Mutating an antibody Fv against a YdhG-like protein

The target is a YdhG-like domain-containing protein from Tetragenococcus: MQDLKEYIATIENDANKEKFSELIRTIQTEFPQLQLIFKWNQPIFSYKGTFIISFNKTKKHIAVSPEVAGMKKFFKKIEDCGYEQRKSTFTIKWEEPVNYSLLYEIIRFNLDEKKDYPTFWRKAKG

We start from this Fv, numbered sequentially along each chain: VH: QVQLVQSGAEVKKPGASVKVSCKGSGYTFTGLWLHWVRQAPGQRLEWIGEIHLETGSPKYNQKFKGRVTLTVDISASTAYMELSSLRSEDTAVYYCAREGDEDYETFALDIWGQGTLVTVSS VL: DVVMTQSPLSLPVTPGEPASISCRSSQSVVEGFFGTFLNWYLQKPGQSPQLLIYGASNRFSGVPDRFSGSGSGTDFTLKISRVEAEDVGVYYCMQMTLSPDTFGQGTKVEIK

A model of the two together, with the target as the first chain:
Amino acid sequence: MQDLKEYIATIENDANKEKFSELIRTIQTEFPQLQLIFKWNQPIFSYKGTFIISFNKTKKHIAVSPEVAGMKKFFKKIEDCGYEQRKSTFTIKWEEPVNYSLLYEIIRFNLDEKKDYPTFWRKAKG
Amino acid sequence: QVQLVQSGAEVKKPGASVKVSCKGSGYTFTGLWLHWVRQAPGQRLEWIGEIHLETGSPKYNQKFKGRVTLTVDISASTAYMELSSLRSEDTAVYYCAREGDEDYETFALDIWGQGTLVTVSS
Amino acid sequence: DVVMTQSPLSLPVTPGEPASISCRSSQSVVEGFFGTFLNWYLQKPGQSPQLLIYGASNRFSGVPDRFSGSGSGTDFTLKISRVEAEDVGVYYCMQMTLSPDTFGQGTKVEIK
């Protein structure tokens, strides 16, 4: 958790620091079975060695990465929240409210699909 | 079999509009993105835009800003591309193409329509 | 816009010989952990494009294993290990990472 403290300290705006800290704490409280790890300079929530969801700070927003499957499954609900979407991430601007109900649904979807997953990532079949 | 079947060739005058249809058959028309791409004679493929087949939410290439409208009629399994204020440089083959289904976790155009030639001439 | 640059633009080949096509992007086409949305298409004479490779390196269903894709970041390659007569046509790379989606110029492969 020292890595989390150091990561949050790099957020320049104090309100944004508190928002990001609250986000992480709220997810940990709701899903105590998730393990928080640091890879690729960002916090990642994992379950039994599999990726569940990650959050990355930027100057303008929090980038949320639920894997491509999560983006496709929740496209409509993310759009309804007004969040900007890319192919593998969506963004919550610092001034926008965090929709925790949406985040919980995404996390539950990934936990259910990946409960017996042997690898960290979902892979496209080749 | 999954297919995308497009409307027939069109000849238009400058300033007119054209509306090209793309009808899906088999398993094509839920939860996916449909793209529109054109190819002028001897030129590279050019992306026009995409539409989400469940929500009808479109995204456009800004190059076509204000001239293109993408719509979908889910009950008819048919998508439409309308291009207005036509110019001679809009002469091209226009394709619809389906983004790969959710089983593949891909963003790739796996099924293409046969193409619709639109000719703009005075 | 991301500019996709293919090389060569014309590639005469002898049947049974290998072929290699380069595609370079003007900026990275990687987004997040899985965001390499770089695809390869073949447009045979008189036909619509058909998907060969997605995600830089994954063969689409039904595509022969003589086709392979590789690369990351800005540099990508399509290889054909042994060209067959049916492989003639124009090959396009496409990025779908950054809006607008963009294509390379095409590489015309023909039998010499």
């Amino acid at each position: 958790m020292q890595d989390l403290k150091e990561y949050i300290a790099t957020i320049e705006n104090d309100a944004n620091k508190e928002k990001f800290s609250e986000l992480i704490r709220t997810i940990q409280t709701e899903f105590p079975q998730l393990q928080l790890i640091f890879k690729w300079n960002q916090p990642i929530f994992s379950y039994k060695g599999t990726f569940i969801i990650s959050f990355n700070k930027t100057k303008k927003h929090i980038a949320v990465s639920p894997e491509v499957a999560g983006m496709k499954k929740f496209f409509k609900k993310i759009e309804d929240c007004g969040y900007e979407q890319r192919k593998s991430t969506f963004t919550i601007k610092w001034e926008e409210p965090v929709n925790y109900s949406l985040l919980y649904e995404i996390i539950r979807f990934n936990l259910d699909e990946k409960k017996d997953y042997p690898t960290f990532w979902r892979k496209a079949k080749g | 079999q999954v297919q995308l079947v497009q409307s027939g060739a069109e000849v238009k005058k400058p300033g007119a509009s054209v509306k090209v249809s793309c009808k899906g058959s088999g398993y094509t028309f839920t939860g996916l993105w449909l793209h529109w791409v054109r190819q002028a004679p001897g030129q590279r493929l050019e992306w026009i835009g995409e539409i989400h087949l469940e929500t009808g939410s479109p995204k456009y290439n800004q190059k076509f800003k204000g001239r293109v409208t993408l719509t979908v009629d889910i009950s008819a399994s048919t998508a439409y591309m309308e291009l207005s204020s036509l110019r001679s440089e809009d002469t091209a083959v226009y394709y619809c193409a389906r983004e790969g289904d959710e089983d593949y976790e891909t963003f790739a155009l796996d099924i293409w329509g046969q193409g619709t030639l639109v000719t703009v001439s005075s | 816009d991301v500019v996709m640059t293919q090389s060569p633009l014309s590639l005469p080949v002898t049947p049974g010989e290998p072929a290699s096509i380069s595609c370079r992007s003007s900026q990275s086409v990687v987004e997040g952990f899985f965001g390499t949305f770089l695809n390869w298409y073949l447009q045979k004479p008189g036909q619509s494009p058909q998907l060969l490779i997605y995600g830089a390196s994954n063969r689409f269903s039904g595509v022969p294993d003589r086709f392979s894709g590789s690369g990351s970041g800005t540099d990508f390659t399509l290889k054909i290990s042994r060209v067959e007569a049916e492989d003639v046509g124009v090959y396009y790379c496409m990025q779908m990472t950054l809006s607008p989606d963009t294509f390379g110029q095409g590489t015309k492969v023909e039998i010499k």

Every structure and every change in binding here is a computed prediction, unconfirmed by measurement.

Round 1. We begin with heavy-chain E54Q/light-chain E31L. Glu54, in CDR-H2, grazes target Lys76, while Glu31, in CDR-L1, rests on target Arg86 and hydrogen-bonds to Ser88 and Thr89. Once these mutations are made, the predicted interaction is undermined, so the starting design remains our reference, the best so far. The variant cannot be placed reliably on the target. Leucine gives up side-chain hydrogen bonding, but either mutation could be responsible.

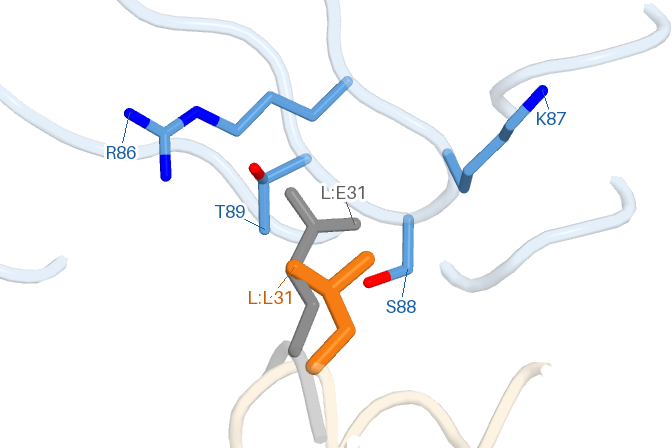
Light-chain E31L is overlaid on the earlier pose, with the old side chain gray, the new one orange, and target Arg86, Lys87, Ser88 and Thr89 blue. Each close-up shows one of several predicted models, with close polar atoms joined by dashes; the description keeps to bonds found in a majority of the models.

Round 2. Next comes heavy-chain T55V/light-chain F37R. Thr55, in CDR-H2, lies against target Lys76, and Phe37, in CDR-L1, against target Val68 and Lys87. The variant shows far poorer predicted binding and is dropped. Its pose is uncertain, but arginine plausibly suits neither a nonpolar valine nor a positively charged lysine.

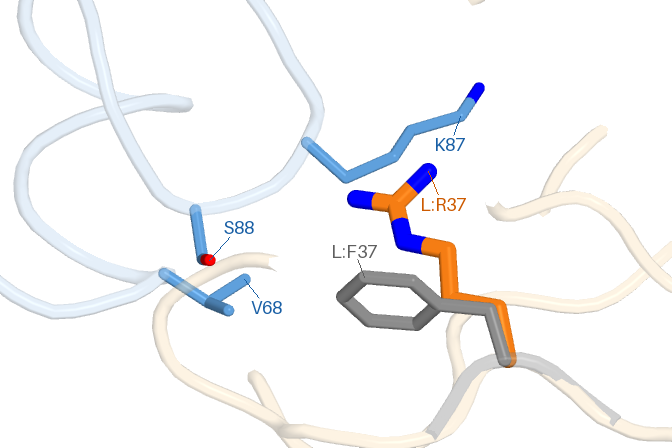
Light-chain F37R is overlaid on the earlier pose beside target Val68, Lys87 and Ser88.

Round 3. Now take heavy-chain T55I/light-chain Y54F. Thr55 touches target Lys76, whereas Tyr54, in the framework, has no lasting target contact. The predicted outcome is a greatly destabilized complex, and we keep the reference. No dependable pose emerges. Each mutation removes a hydroxyl, but the contacts do not explain so large a loss.

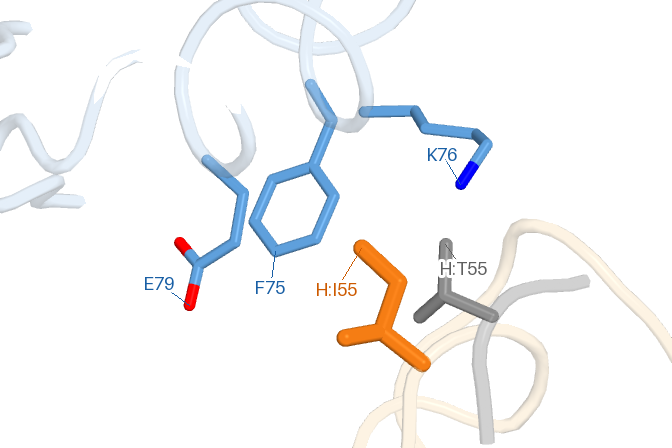
Heavy-chain T55I appears with target Phe75, Lys76 and Glu79.

Round 4. Heavy-chain Y104M/light-chain F37D replaces a CDR-H3 tyrosine that brushes target Ala124, along with the ring on target Val68 and Lys87. Put simply, this binder is expected to stick less tightly, so we set it aside. Its placement is unresolved, though a charge of either sign may be a poor substitute for the packing of Phe37.

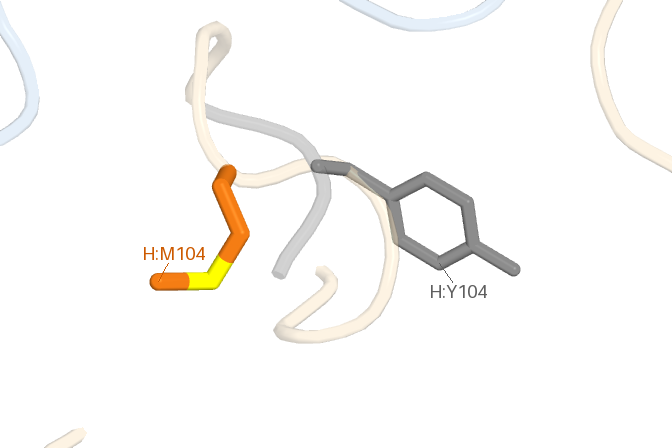
Heavy-chain Y104M is overlaid on the earlier pose, with no target residue near enough to draw.

Round 5. Heavy-chain G100M changes a CDR-H3 glycine that only just reaches target Lys72. Set against the reference, the variant is a stronger predicted binder, and we carry it forward. Methionine itself scarcely touches Lys72. However, heavy-chain Glu105 now meets target Val68 and hydrogen-bonds to the backbone of Val68 and Ala69, while heavy-chain Glu50 loses its salt bridge to target Lys87. The benefit is probably indirect: replacing a flexible glycine may settle the loop in a useful shape.

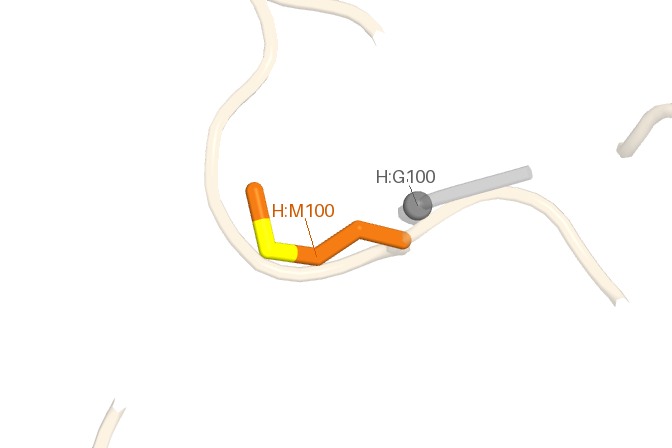
Heavy-chain G100M is shown, with no target residue near enough to draw.

Round 6. Consider heavy-chain Y104Q/light-chain E31W. Tyr104 now leans on target Ala69, and Glu31 lies against target Arg86 and Lys87, hydrogen-bonding to Lys87 and Ser88. With both mutations made, the modelled interaction is severely undermined, and neither is kept. We have no trustworthy pose, but tryptophan may be too bulky beside this target loop.

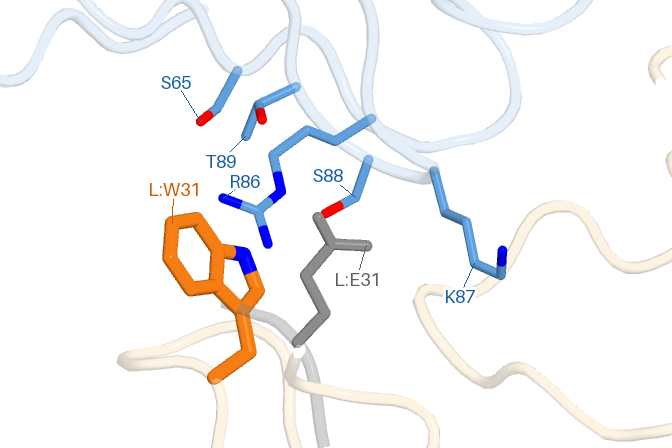
Light-chain E31W appears with target Ser65 and Arg86 through Thr89.

Round 7. Light-chain G35I/L98H alters CDR-L1 and CDR-L3 at positions without steady target contact. The variant shows better predicted binding and becomes the reference. Ile35 lightly touches target Val68 and Ser88, while His98 finds no regular partner. Light-chain Phe33 gains target Ser54, light-chain Phe34 trades target Trp121 for Trp40, and heavy-chain Tyr104 reaches target Lys125. Replacing glycine may again shape a loop, although we cannot separate the two mutations.

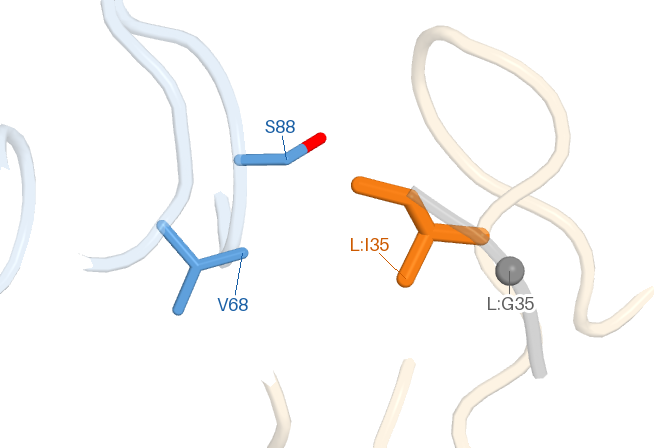
Light-chain G35I appears with target Val68 and Ser88.

Round 8. Heavy-chain F107Q replaces a CDR-H3 ring nestled among target Val68, Lys72 and Lys87. The computed outcome is a less stable complex, so Phe107 stays. Glutamine keeps only the Lys72 contact, and heavy-chain Thr106 loses its backbone hydrogen bond to that lysine. Heavy-chain Glu50 and Glu99 gain salt bridges to target Lys87, but these apparently cannot replace the ring's nonpolar packing.

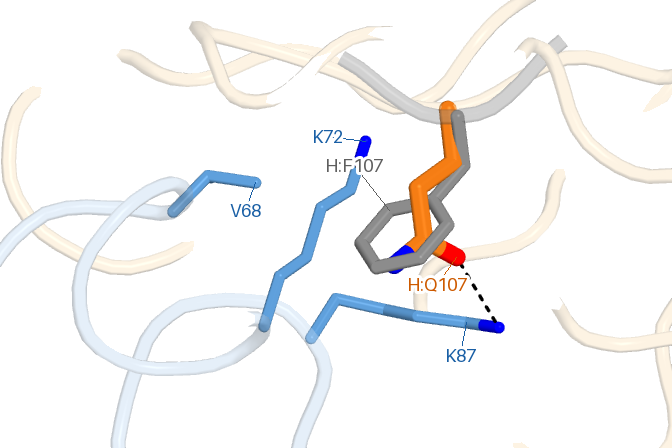
Heavy-chain F107Q appears with target Val68, Lys72 and Lys87.

Round 9. We turn to heavy-chain Y104T/light-chain E31I. Tyr104 sits against target Ala124 and Lys125, and Glu31 packs and hydrogen-bonds along target Arg86 to Ser88. Put simply, the binder is predicted to stick about as before, and the reference stands. Both new side chains make only glancing contacts, and light-chain Phe33 loses target Ser65. A new salt bridge from light-chain Asp101 to target Lys87 may compensate, so the hydrogen bonds of Glu31 seem replaceable in this setting.

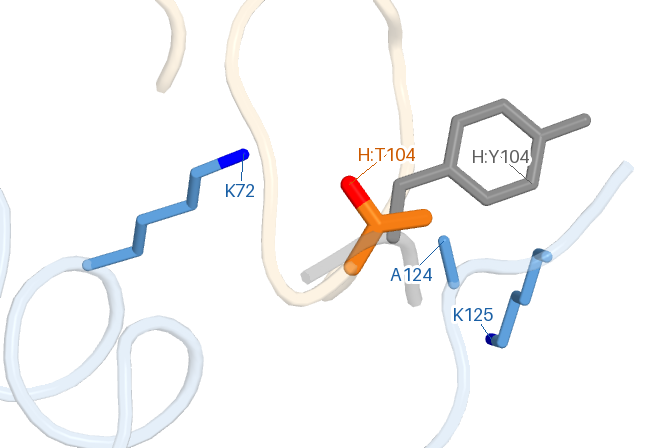
Heavy-chain Y104T appears with target Lys72, Ala124 and Lys125.

Round 10. Heavy-chain T55E/light-chain E31W changes the threonine on target Lys76 and the glutamate along target Arg86 to Ser88. Compared with the reference, this is a far weaker predicted binder, and we discard it. No reliable pose is found. Glutamate near Lys76 looks attractive, but tryptophan's bulk, the loss of threonine, or both may outweigh any attraction.

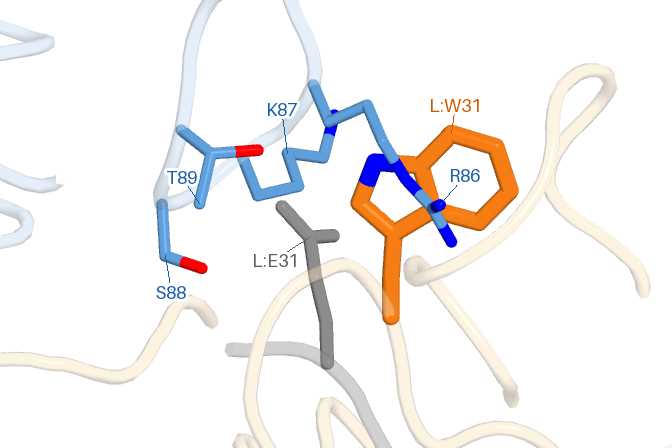
Light-chain E31W is overlaid on the earlier pose beside target Arg86 through Thr89.

Round 11. Light-chain F33Y adds a hydroxyl to a CDR-L1 ring surrounded by target Trp40, Gln42, Ile44, Phe51, Ser54, Ser65 and Trp121. Once it is added, the predicted interaction is weakened, so we retain phenylalanine. Tyrosine hydrogen-bonds to Gln42 and Ser54 but loses Ile44. The new bonds probably fail to repay the cost of taking a hydroxyl out of water and into this largely nonpolar pocket.

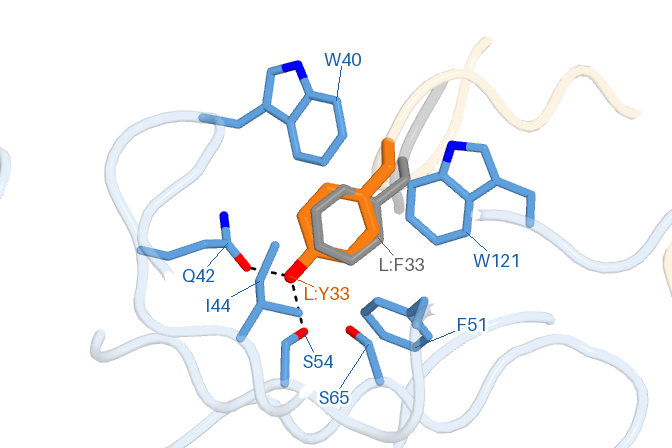
Light-chain F33Y appears among target residues including Gln42, Ile44 and Ser54.

Round 12. Heavy-chain E99R/E105D alters two CDR-H3 glutamates. Glu99 forms a salt bridge with target Lys72, while Glu105 touches target Glu67, Val68 and Arg122 and hydrogen-bonds to the backbone of Val68 and Ala69. The variant shows poorer computed binding and is not kept. Arg99 loses the bridge and sits near positively charged target Lys87. Asp105 stays near negatively charged Glu67 but seems too short for the backbone bonds. Either change could account for the loss.

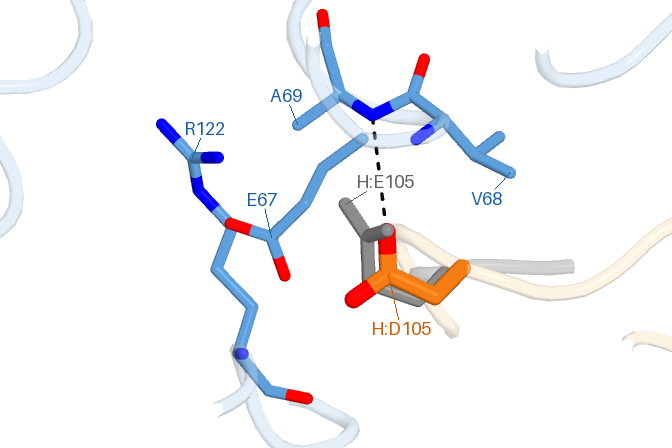
Heavy-chain E105D appears with target Glu67, Val68, Ala69 and Arg122.

Round 13. Light-chain F33S puts serine in place of the ring in the target pocket lined by Trp40, Ile44, Phe51 and Trp121. The predicted outcome is a destabilized complex, and the reference holds. Serine reaches only Trp40. Light-chain Phe34, Phe37 and Met96 pick up contacts, but apparently too little to offset a mostly vacated pocket.

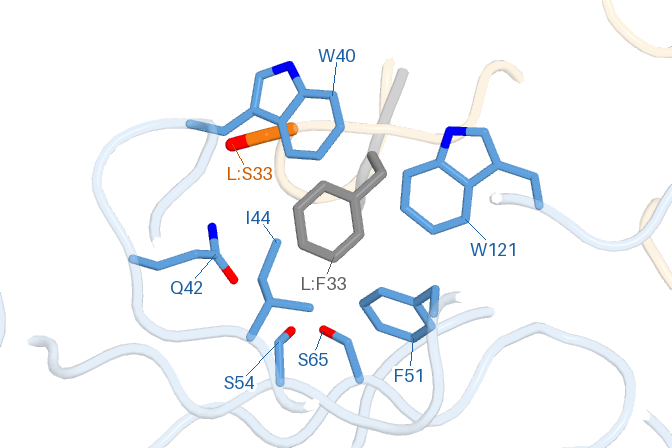
Light-chain F33S appears among target residues including Trp40, Ile44, Phe51 and Trp121.

Round 14. Now consider heavy-chain S57R/light-chain E31D. Ser57, in CDR-H2, hydrogen-bonds to target Glu79, and Glu31 lies along target Arg86 to Ser88. In short, the binder is expected to hold less tightly, so we drop the pair. Arg57 gains a salt bridge to Glu79, but Asp31 keeps only hydrogen bonding to Ser88, and light-chain Phe33 loses target Trp40, Gln42 and Ile44. The shorter acid may shift CDR-L1 and partly unseat that ring.

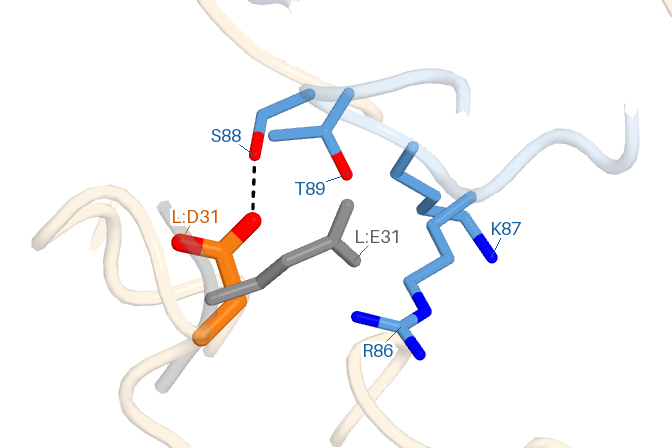
Light-chain E31D appears with target Arg86 through Thr89.

Round 15. Heavy-chain F107D puts an acid where the ring meets target Val68, Lys72 and Lys87. Against the reference, the variant is a weaker predicted binder and is set aside. Aspartate merely grazes Lys87, and heavy-chain Thr106 again loses its bond to Lys72, although heavy-chain Glu99 gains a bridge to Lys87. Lysines have long hydrocarbon stems, and this position seems to favor covering them over matching their charge.

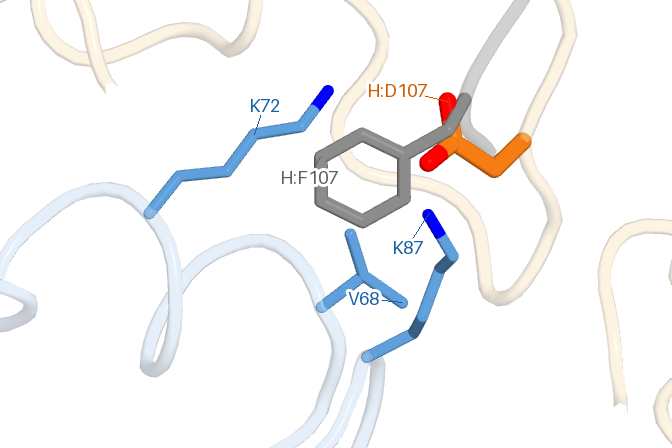
Heavy-chain F107D appears with target Val68, Lys72 and Lys87.

Round 16. Heavy-chain S57K/E99D changes the serine bonded to target Glu79 and the glutamate paired with target Lys72. Once both are made, the predicted interaction is strengthened, giving us a new reference. Lys57 lies against Glu79 and forms a salt bridge, while Asp99 preserves the bridge to Lys72. Heavy-chain Trp33, Met100 and Glu102 also gain contacts with Lys72. Matching charges along this helix probably helps, though neither mutation is tested alone.

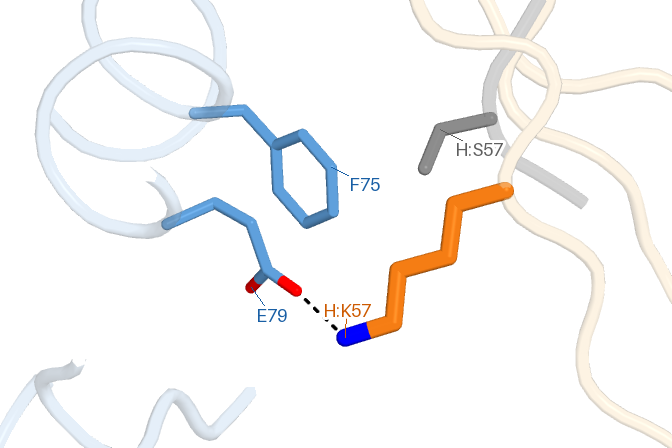
Heavy-chain S57K appears with target Phe75 and Glu79.

The best design overall carries heavy-chain S57K/E99D/G100M and light-chain G35I/L98H. It is predicted to bind far better than the start, with a confidently modelled interface.

Here is its sequence: VH: QVQLVQSGAEVKKPGASVKVSCKGSGYTFTGLWLHWVRQAPGQRLEWIGEIHLETGKPKYNQKFKGRVTLTVDISASTAYMELSSLRSEDTAVYYCARDMDEDYETFALDIWGQGTLVTVSS VL: DVVMTQSPLSLPVTPGEPASISCRSSQSVVEGFFITFLNWYLQKPGQSPQLLIYGASNRFSGVPDRFSGSGSGTDFTLKISRVEAEDVGVYYCMQMTHSPDTFGQGTKVEIK

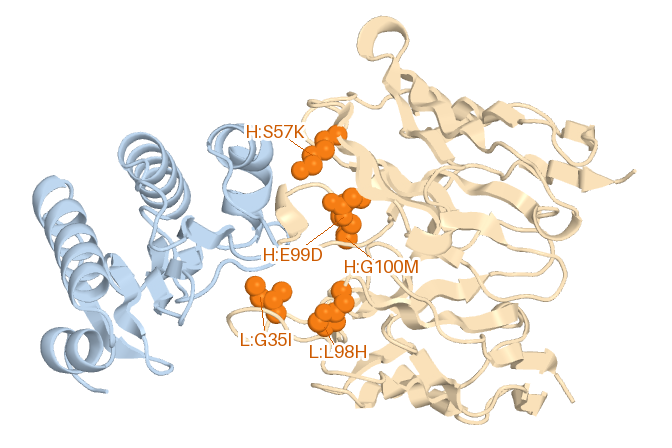
The whole final complex has the target pale blue, the binder pale orange, and side chains that differ from the start as orange spheres.

So what does this target want? The predictions favor phenylalanine at light-chain 33, in the pocket around target Trp40, Ile44 and Phe51, and at heavy-chain 107, against target Val68, Lys72 and Lys87. Light-chain Phe37 appears to help similarly, though that evidence comes from paired mutations.

Around those rings, the predictions favor well-placed polar groups on the heavy chain: lysine at 57 facing target Glu79, an acid at 99 facing target Lys72, and a glutamate at 105 long enough to reach the target backbone. They also favor methionine over glycine at heavy-chain 100, and light-chain Ile35 together with His98, perhaps for loop shape.

They argue against polar or charged replacements for those rings, even an added hydroxyl at light-chain 33. More tentatively, avoid a positive charge at heavy-chain 99, replacing heavy-chain Thr55, and tryptophan or aspartate at light-chain 31, where glutamate remains the best-supported choice.